Mutating a minibinder against a Streptosporangiaceae HEAT repeat protein

The target is a HEAT repeat domain-containing protein from Streptosporangiaceae, possibly a single domain of it.

Target sequence: MEVVKDYPDTRFGVALNKTVPIEVLRELARDKDSRVRSMVAPKNKATADILASLADDEDEGIHQQVAGHTNTPTEVVVPLLEDSWEEVRQMARWNLARRGHSIE

Starting binder sequence: SEKEKVKEAAKAAKKLYEKYKGNSAEAHFLLYRSVRKEASKILKGSELFFRFNQLMQTDEGEDAYESGDSEKLSKVVLKIFKKLMQ

The two are predicted to dock like this:
């Protein structure tokens, strides 16, 4: 898997795989390499707990993806309205608007 | 104007696809990160980047992302930008 020698992009390939087991995706969401973690964030398979874990990530790009993700729980998106990065705050605002309003 | 920003984002995406053209998972990843970063910058302050995200979460967008095929991804991303220009 991630330890397969001579497969230089093994973790990237696993993260992209449609049939990756959720438990594997959970481990990749906690990978030491932020590139691996950032590949998990956009997946529709990313569950609420995976996205909540990624909301605490150091990477602002991961925060932005979490803030805009359909599966991110509302209680996880709300704190991102006060994230240090404006792009994250904007994504959170639009995502919450889509969830909470019947915009005429 | 927002249409002009989308056109700029599409041009940037096309240039990035030419730079990172390849089939490896690494090339696919570099393409994805670069396109998102550039589109987010160009579309800063616009709901259109949020809409781009939403369209990437459709079956078509997800399939392209998960394919590991940079050419397939580029076609879908540019198709999405075309939709946003309408």
């Amino acid at each position: 898997m991630e330890v397969v020698k001579d497969y230089p992009d093994t973790r990237f390939g696993v993260a992209l795989n449609k049939t990756v087991p959720i438990e594997v995706l959970r481990e990749l969401a906690r990978d030491k390499d932020s590139r691996v973690r950032s590949m998990v964030a956009p997946k529709n398979k990313a569950t609420a707990d995976i996205l909540a874990s990624l909301a605490d990530d150091e990477d602002e790009g991961i925060h932005q993806q979490v803030a805009g993700h359909t599966n991110t729980p509302t209680e996880v998106v709300v704190p991102l309205l006060e994230d240090s990065w404006e792009e994250v705050r904007q994504m959170a605002r639009w995502n919450l608007a889509r969830r909470g309003h019947s915009i005429e | 104007s927002e249409k002009e920003k989308v056109k700029e984002a599409a041009k940037a995406a096309k240039k990035l696809y030419e730079k990172y053209k390849g089939n490896s998972a690494e090339a696919h990843f570099l393409l994805y990160r670069s396109v998102r970063k550039e589109a987010s910058k160009i579309l800063k302050g616009s709901e259109l980047f949020f809409r781009f995200n939403q369209l990437m979460q459709t079956d078509e967008g997800e399939d392209a992302y998960e394919s590991g095929d940079s050419e397939k991804l580029s076609k879908v991303v540019l198709k999405i930008f075309k939709k946003l220009m309408q």

All the structures and binding effects described here are computed predictions, and none has been measured.

Variant 1. We begin with Gln57Thr. Gln57, on the binder's third helix, hydrogen bonds to the side chain and backbone of target Thr70, while its own backbone bonds to target Asn44. The predicted verdict is a loss. Threonine only grazes target Asn44, Trp94 and Arg98, and binder Ser40 loses its hydrogen bond to target Gln64. The short, branched side chain probably cannot reach the Thr70 loop. The starting design remains the baseline.

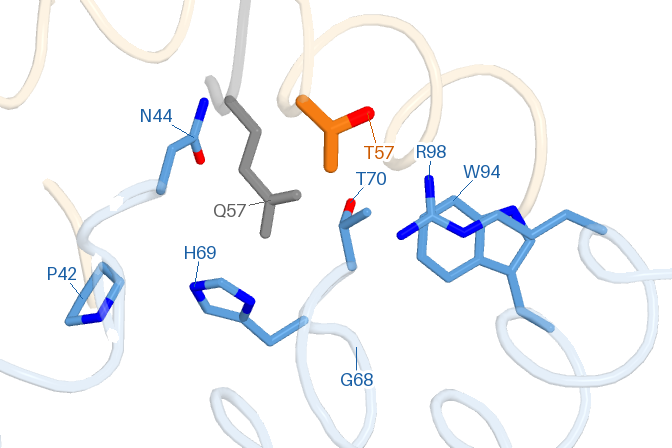
Gln57Thr near target Asn44, Gly68, His69 and Thr70, with the old side chain in gray, the new one in orange and target residues in blue. In every panel, a dashed line is a polar contact in that particular model; some don't hold up in repeat predictions, and the text doesn't count them.

Variant 2. Ala25Arg on helix 2 comes with Glu62Ser, Tyr65Leu and Glu66Ser on helix 4. Ala25 rests on target Phe12, and Glu62 hydrogen bonds to target Asn44. Tyr65 lies against target Leu16, Met39 and Pro42 and bonds to the Met39 backbone, while Glu66 forms a salt bridge with target Lys43. If these mutations go ahead, the baseline is predicted to be the better binder. Arg25 shifts to target Gly13 and Leu16, Leu65 keeps only Pro42, and Ser66 trades the salt bridge for a hydrogen bond. The thinner helix 4 contact is a plausible cause, though no single mutation can be blamed.

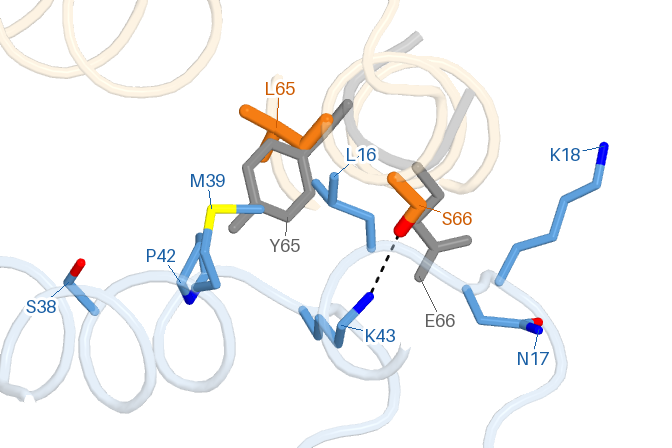
Tyr65Leu and Glu66Ser with target Leu16, Lys18, Met39, Pro42 and Lys43.

Variant 3. The binder is changed by Ser24Arg, at a loop position that just brushes target Asp9. What follows for predicted binding is severe impairment. Arginine finds no lasting partner, despite the nearby acid, and distant contacts slip, including binder Glu47 with target Trp94 and binder Phe50 with target Met91. The local contacts do not explain so large an effect.

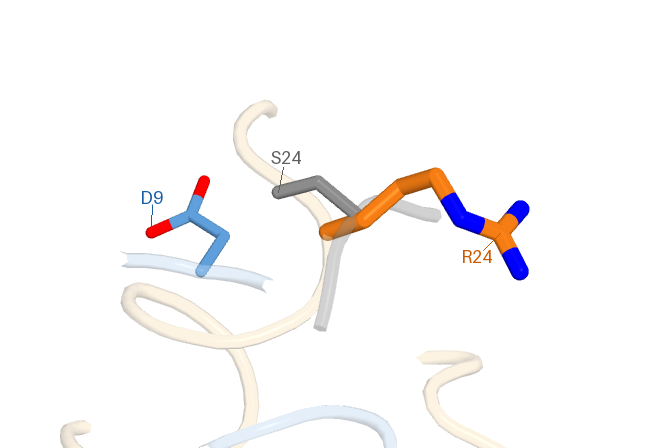
Ser24Arg beside target Asp9.

Variant 4. Glu62Gln removes a charge from helix 4, where the glutamate hydrogen bonds to both the side chain and backbone of target Asn44. Of the two designs, the better predicted binder is the variant. Gln62 bonds to the backbone of target Pro42 and Asn44 and lies along Lys43, which binder Tyr65 now touches too. An amide has the same reach as the carboxylate but can also donate hydrogen bonds, which probably suits the exposed carbonyls of this loop. This variant becomes the baseline.

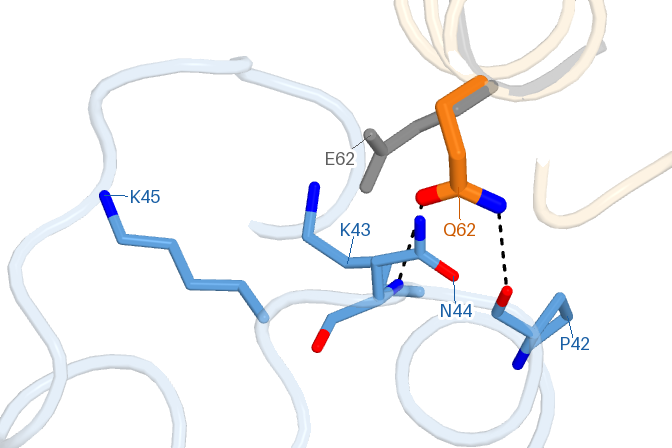
Glu62Gln with target Pro42, Lys43, Asn44 and Lys45.

Variant 5. Ser24Glu, Ala25Leu, Phe29Pro and Tyr32Phe alter helix 2 and the loop before it. Ser24 has no regular partner, Ala25 meets target Phe12, Phe29 covers target Arg35, Ser38 and Met39, and Tyr32 touches target Pro42. Swapping these in is expected to leave an about equally good binder. Glu24, Leu25 and Phe32 make no persistent contacts, but Pro29 settles against target Phe12, Leu16 and Met39. That nonpolar contact may offset the losses. The baseline stays.

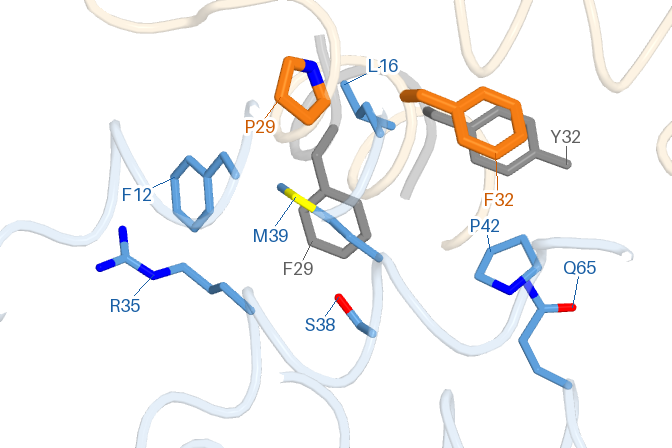
Phe29Pro and Tyr32Phe with target Phe12, Leu16, Arg35, Met39 and Pro42.

Variant 6. Here the mutations are Ser24Leu, Glu26Ile, Lys44Asn and Phe50His. Ser24 is free of the target, Glu26 touches target Phe12 and pairs with Arg35, and Lys44 pairs with target Glu86. Phe50 sits among target Gly68, Met91, Trp94, Asn95 and Arg98. The interface is predicted to bind far worse. The model cannot place the binder reliably, so there are no new contacts to read. Removing two salt bridges and putting a polar ring against Met91 and Trp94 could each contribute, as could the change at position 24.

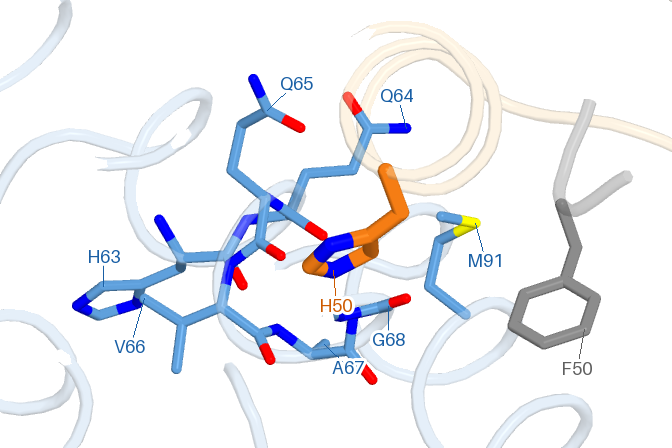
Phe50His, with the variant laid onto the earlier design's pose, near target Gln64, Gly68, His69 and Met91.

Variant 7. Phe50Tyr adds a hydroxyl to the helix 3 ring that lies against target Met91 and Trp94. The computed verdict is neutral. Tyrosine keeps those contacts, along with target Asn95 and Arg98, and gives up only Gly68. The hydroxyl seems to be accommodated without gaining a partner, and the baseline keeps Phe50.

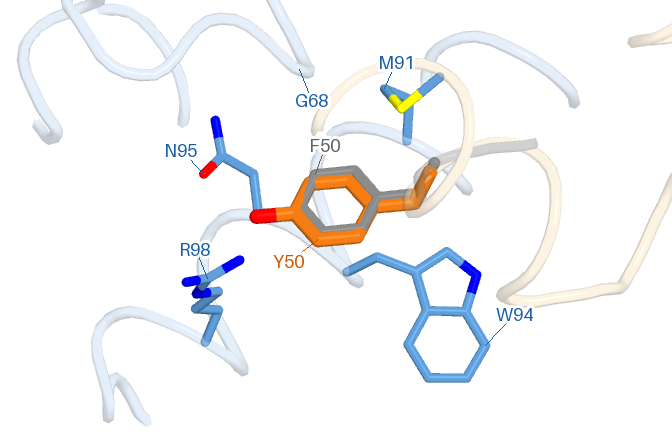
Phe50Tyr with target Gly68, Met91, Trp94, Asn95 and Arg98.

Variant 8. Lys44Glu reverses the charge of a binder loop residue that forms a salt bridge with target Glu86. With this mutation, the baseline is predicted to be roughly matched as a binder. The bridge disappears and Glu44 sits near another acid, target Glu87, so the pairing evidently contributes little, perhaps because it is exposed to solvent. Lys44 is retained.

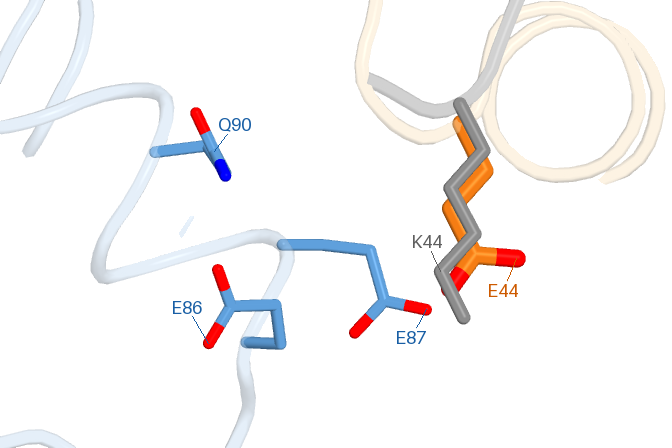
Lys44Glu with target Glu86, Glu87 and Gln90.

Variant 9. Another charge reversal, Glu66Arg, changes a helix 4 residue that touches target Leu16 and Lys18 and pairs with Lys43. The predicted consequence is a large impairment. No dependable bound arrangement emerges. The likely reason is that arginine both removes the salt bridge and brings positive charge up to two target lysines.

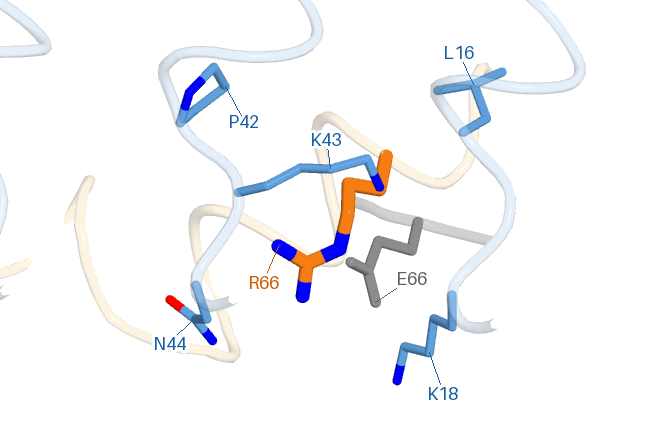
Glu66Arg with target Leu16, Lys18 and Lys43.

Variant 10. This one combines His28Ala, Asn53Ser, Gln57Leu and Tyr65Arg. His28 touches target Leu16, Asn53 touches target Met91, and Gln57 hydrogen bonds to target His69 and Thr70. Tyr65 spans target Leu16, Pro42 and Lys43 and bonds to the Met39 backbone. Of the two designs, the baseline is the better predicted binder by a wide margin. Ala28 and Ser53 largely lose their partners. Leu57 contacts target Pro42 and His69 but has no side-chain hydrogen bonds to offer, and Arg65 manages only a bond to the Pro42 backbone. The damage may well be cumulative.

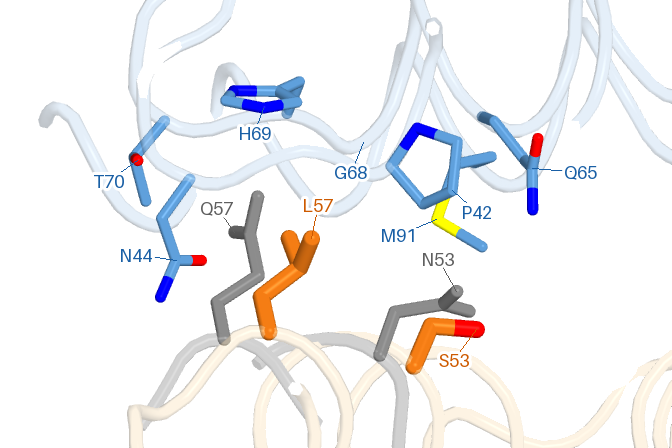
Gln57Leu and Asn53Ser with target Pro42, Asn44, His69, Thr70 and Met91.

Variant 11. Next come Phe29Val, Glu47Gln, Gln54Leu and Tyr65Arg. Phe29 covers target Arg35, Ser38 and Met39, Glu47 leans on target Trp94, and Gln54 skims target Gly68, Thr70 and Arg98. Tyr65 bridges target Leu16 and the Pro42 loop. Making these swaps is predicted to leave a much weaker binder. Val29 contacts target Phe12, Arg35 and Met39, and Leu54 reaches Trp94 as Gln47 drifts from it. Arg65 touches only target Pro42. Even a new salt bridge from binder Arg33 to target Asp59 does not compensate. Tyr65Arg, shared with variant 10, is the obvious suspect, although it is not isolated.

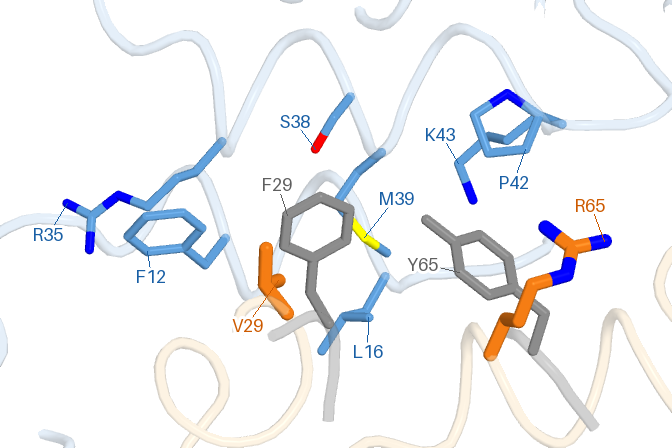
Tyr65Arg and Phe29Val with target Phe12, Leu16, Arg35, Met39 and Pro42.

Variant 12. Lys44Glu and Phe50Tyr return, joined by Tyr65Trp and Glu66Lys. In the baseline, Lys44 pairs with target Glu86, Phe50 lies on target Met91 and Trp94, and Tyr65 and Glu66 both engage target Leu16 and Lys43. This interface is modelled as binding far worse, with no trustworthy placement of the binder. The first two mutations are neutral individually, which points toward helix 4. Lys66 would face the same repulsion proposed for Arg66, and the bulk of tryptophan may add to it.

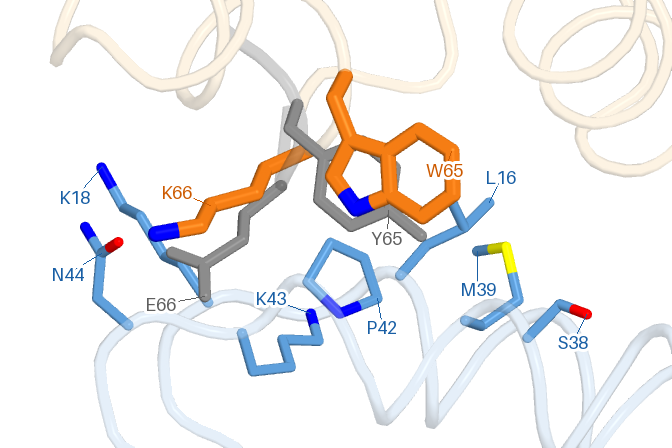
Tyr65Trp and Glu66Lys with target Leu16, Lys18, Met39, Pro42 and Lys43.

Variant 13. Asp63Glu lengthens a helix 4 acid that forms a salt bridge with target Lys18. The predicted verdict is neutral. Glu63 holds no consistent target contact, while binder Lys44 picks up a bridge to target Glu87. The Lys18 pairing appears dispensable, and the baseline is unchanged.

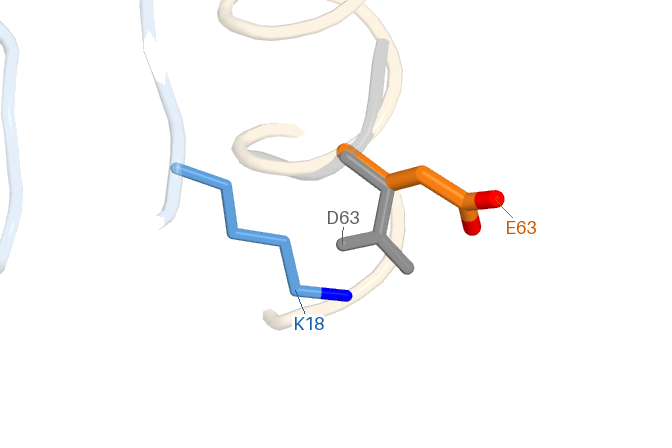
Asp63Glu beside target Lys18.

Variant 14. Asn53Thr replaces a helix 3 residue that rests against target Met91. If it goes ahead, predicted binding about matches the baseline's. Threonine maintains that contact, though binder Arg36 loses a hydrogen bond to target Gln65. Either modest side chain seems adequate here, and Asn53 stays.

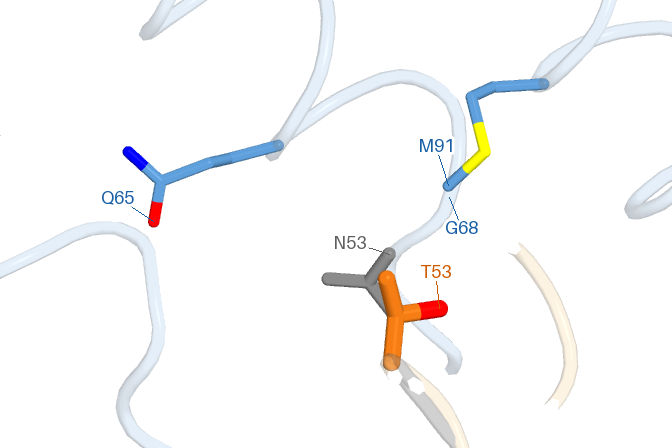
Asn53Thr with target Gln65, Gly68 and Met91.

Variant 15. The binder receives Glu26Tyr, Asn53Tyr, Gln54Ile and Gln57Tyr. Glu26 pairs with target Arg35, Asn53 touches target Met91, Gln54 sits loosely near target Arg98, and Gln57 hydrogen bonds to target His69 and Thr70. What follows is a predicted impairment. All four new residues find surface: Tyr26 on target Phe12 and Arg35, Tyr53 on Gly68, Met91 and Trp94, Ile54 on Trp94, and Tyr57 on Asn44 and His69. But the salt bridge and the Gln57 hydrogen bonds are gone, as are bonds to target Gln64 and Gln90. The added bulk apparently does not repay those polar losses.

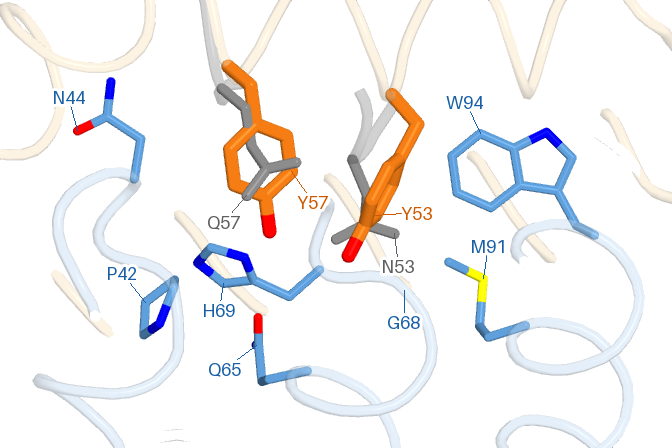
Gln57Tyr and Asn53Tyr with target Asn44, Gly68, His69, Met91 and Trp94.

Variant 16. His28Phe is combined with Glu47Asp, Phe50Pro and Glu66Asp. His28 touches target Leu16, Glu47 touches target Trp94, Phe50 spreads across target Gly68, Met91, Trp94, Asn95 and Arg98, and Glu66 pairs with target Lys43. Of the two designs, the variant is the better predicted binder. Phe28 and Asp47 keep their predecessors' partners, Asp66 preserves the salt bridge, and Pro50 contacts just Met91 and Trp94. A backbone hydrogen bond to target Gln90 moves from binder Gly45 to Ser46, and binder Gln57 adds one to the target Gly68 backbone. Phenylalanine may suit Leu16 better, and proline may seat the start of helix 3 more favorably, but the credit cannot be divided. All four mutations are carried forward.

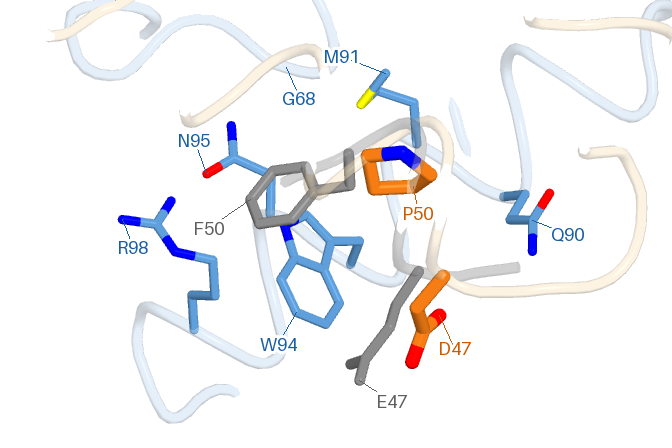
Phe50Pro and Glu47Asp with target Gln90, Met91, Trp94 and Arg98.

The best design overall is variant 16, which carries His28Phe, Glu47Asp, Phe50Pro, Glu62Gln and Glu66Asp. It is predicted to bind far better than the starting design, and its interface is modelled with confidence.

Final binder sequence: SEKEKVKEAAKAAKKLYEKYKGNSAEAFFLLYRSVRKEASKILKGSDLFPRFNQLMQTDEGQDAYDSGDSEKLSKVVLKIFKKLMQ

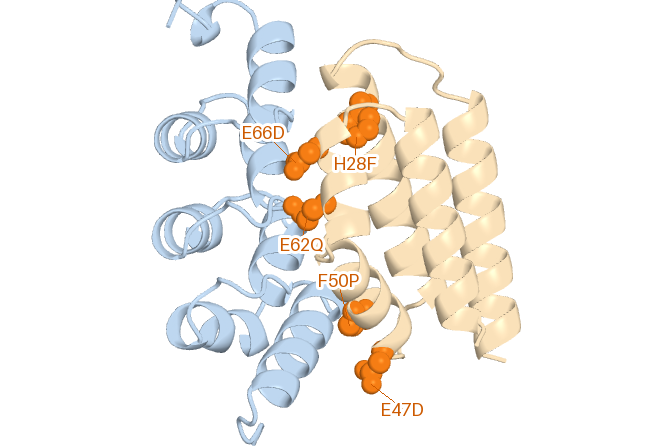
The whole final complex, with the target in pale blue, the binder in pale orange and the side chains that differ from the start as orange spheres.

For this target, the predictions favor long, neutral hydrogen-bonding side chains against its loops: glutamine at binder position 62 for the backbone from Pro42 to Asn44, and glutamine at 57 for the Thr70 loop. They also favor an acid at binder position 66, facing target Lys18 and Lys43. Tyrosine looks worth keeping at 65, where it joins target Leu16, Met39 and Pro42. Every variant replacing it has weaker predicted binding, though always alongside other mutations.

The target's nonpolar patches appear more flexible about shape. Binder positions 28 and 29 cover target Leu16 and Met39, with phenylalanine at both in the best design, and position 50 can present phenylalanine, tyrosine or, in combination, proline to target Met91 and Trp94. The salt bridges from binder positions 44 and 63 seem to matter little. The predictions argue against a positive charge at 66, arginine at 24, a shortened side chain at 57, and trading established hydrogen bonds for hydrophobic bulk.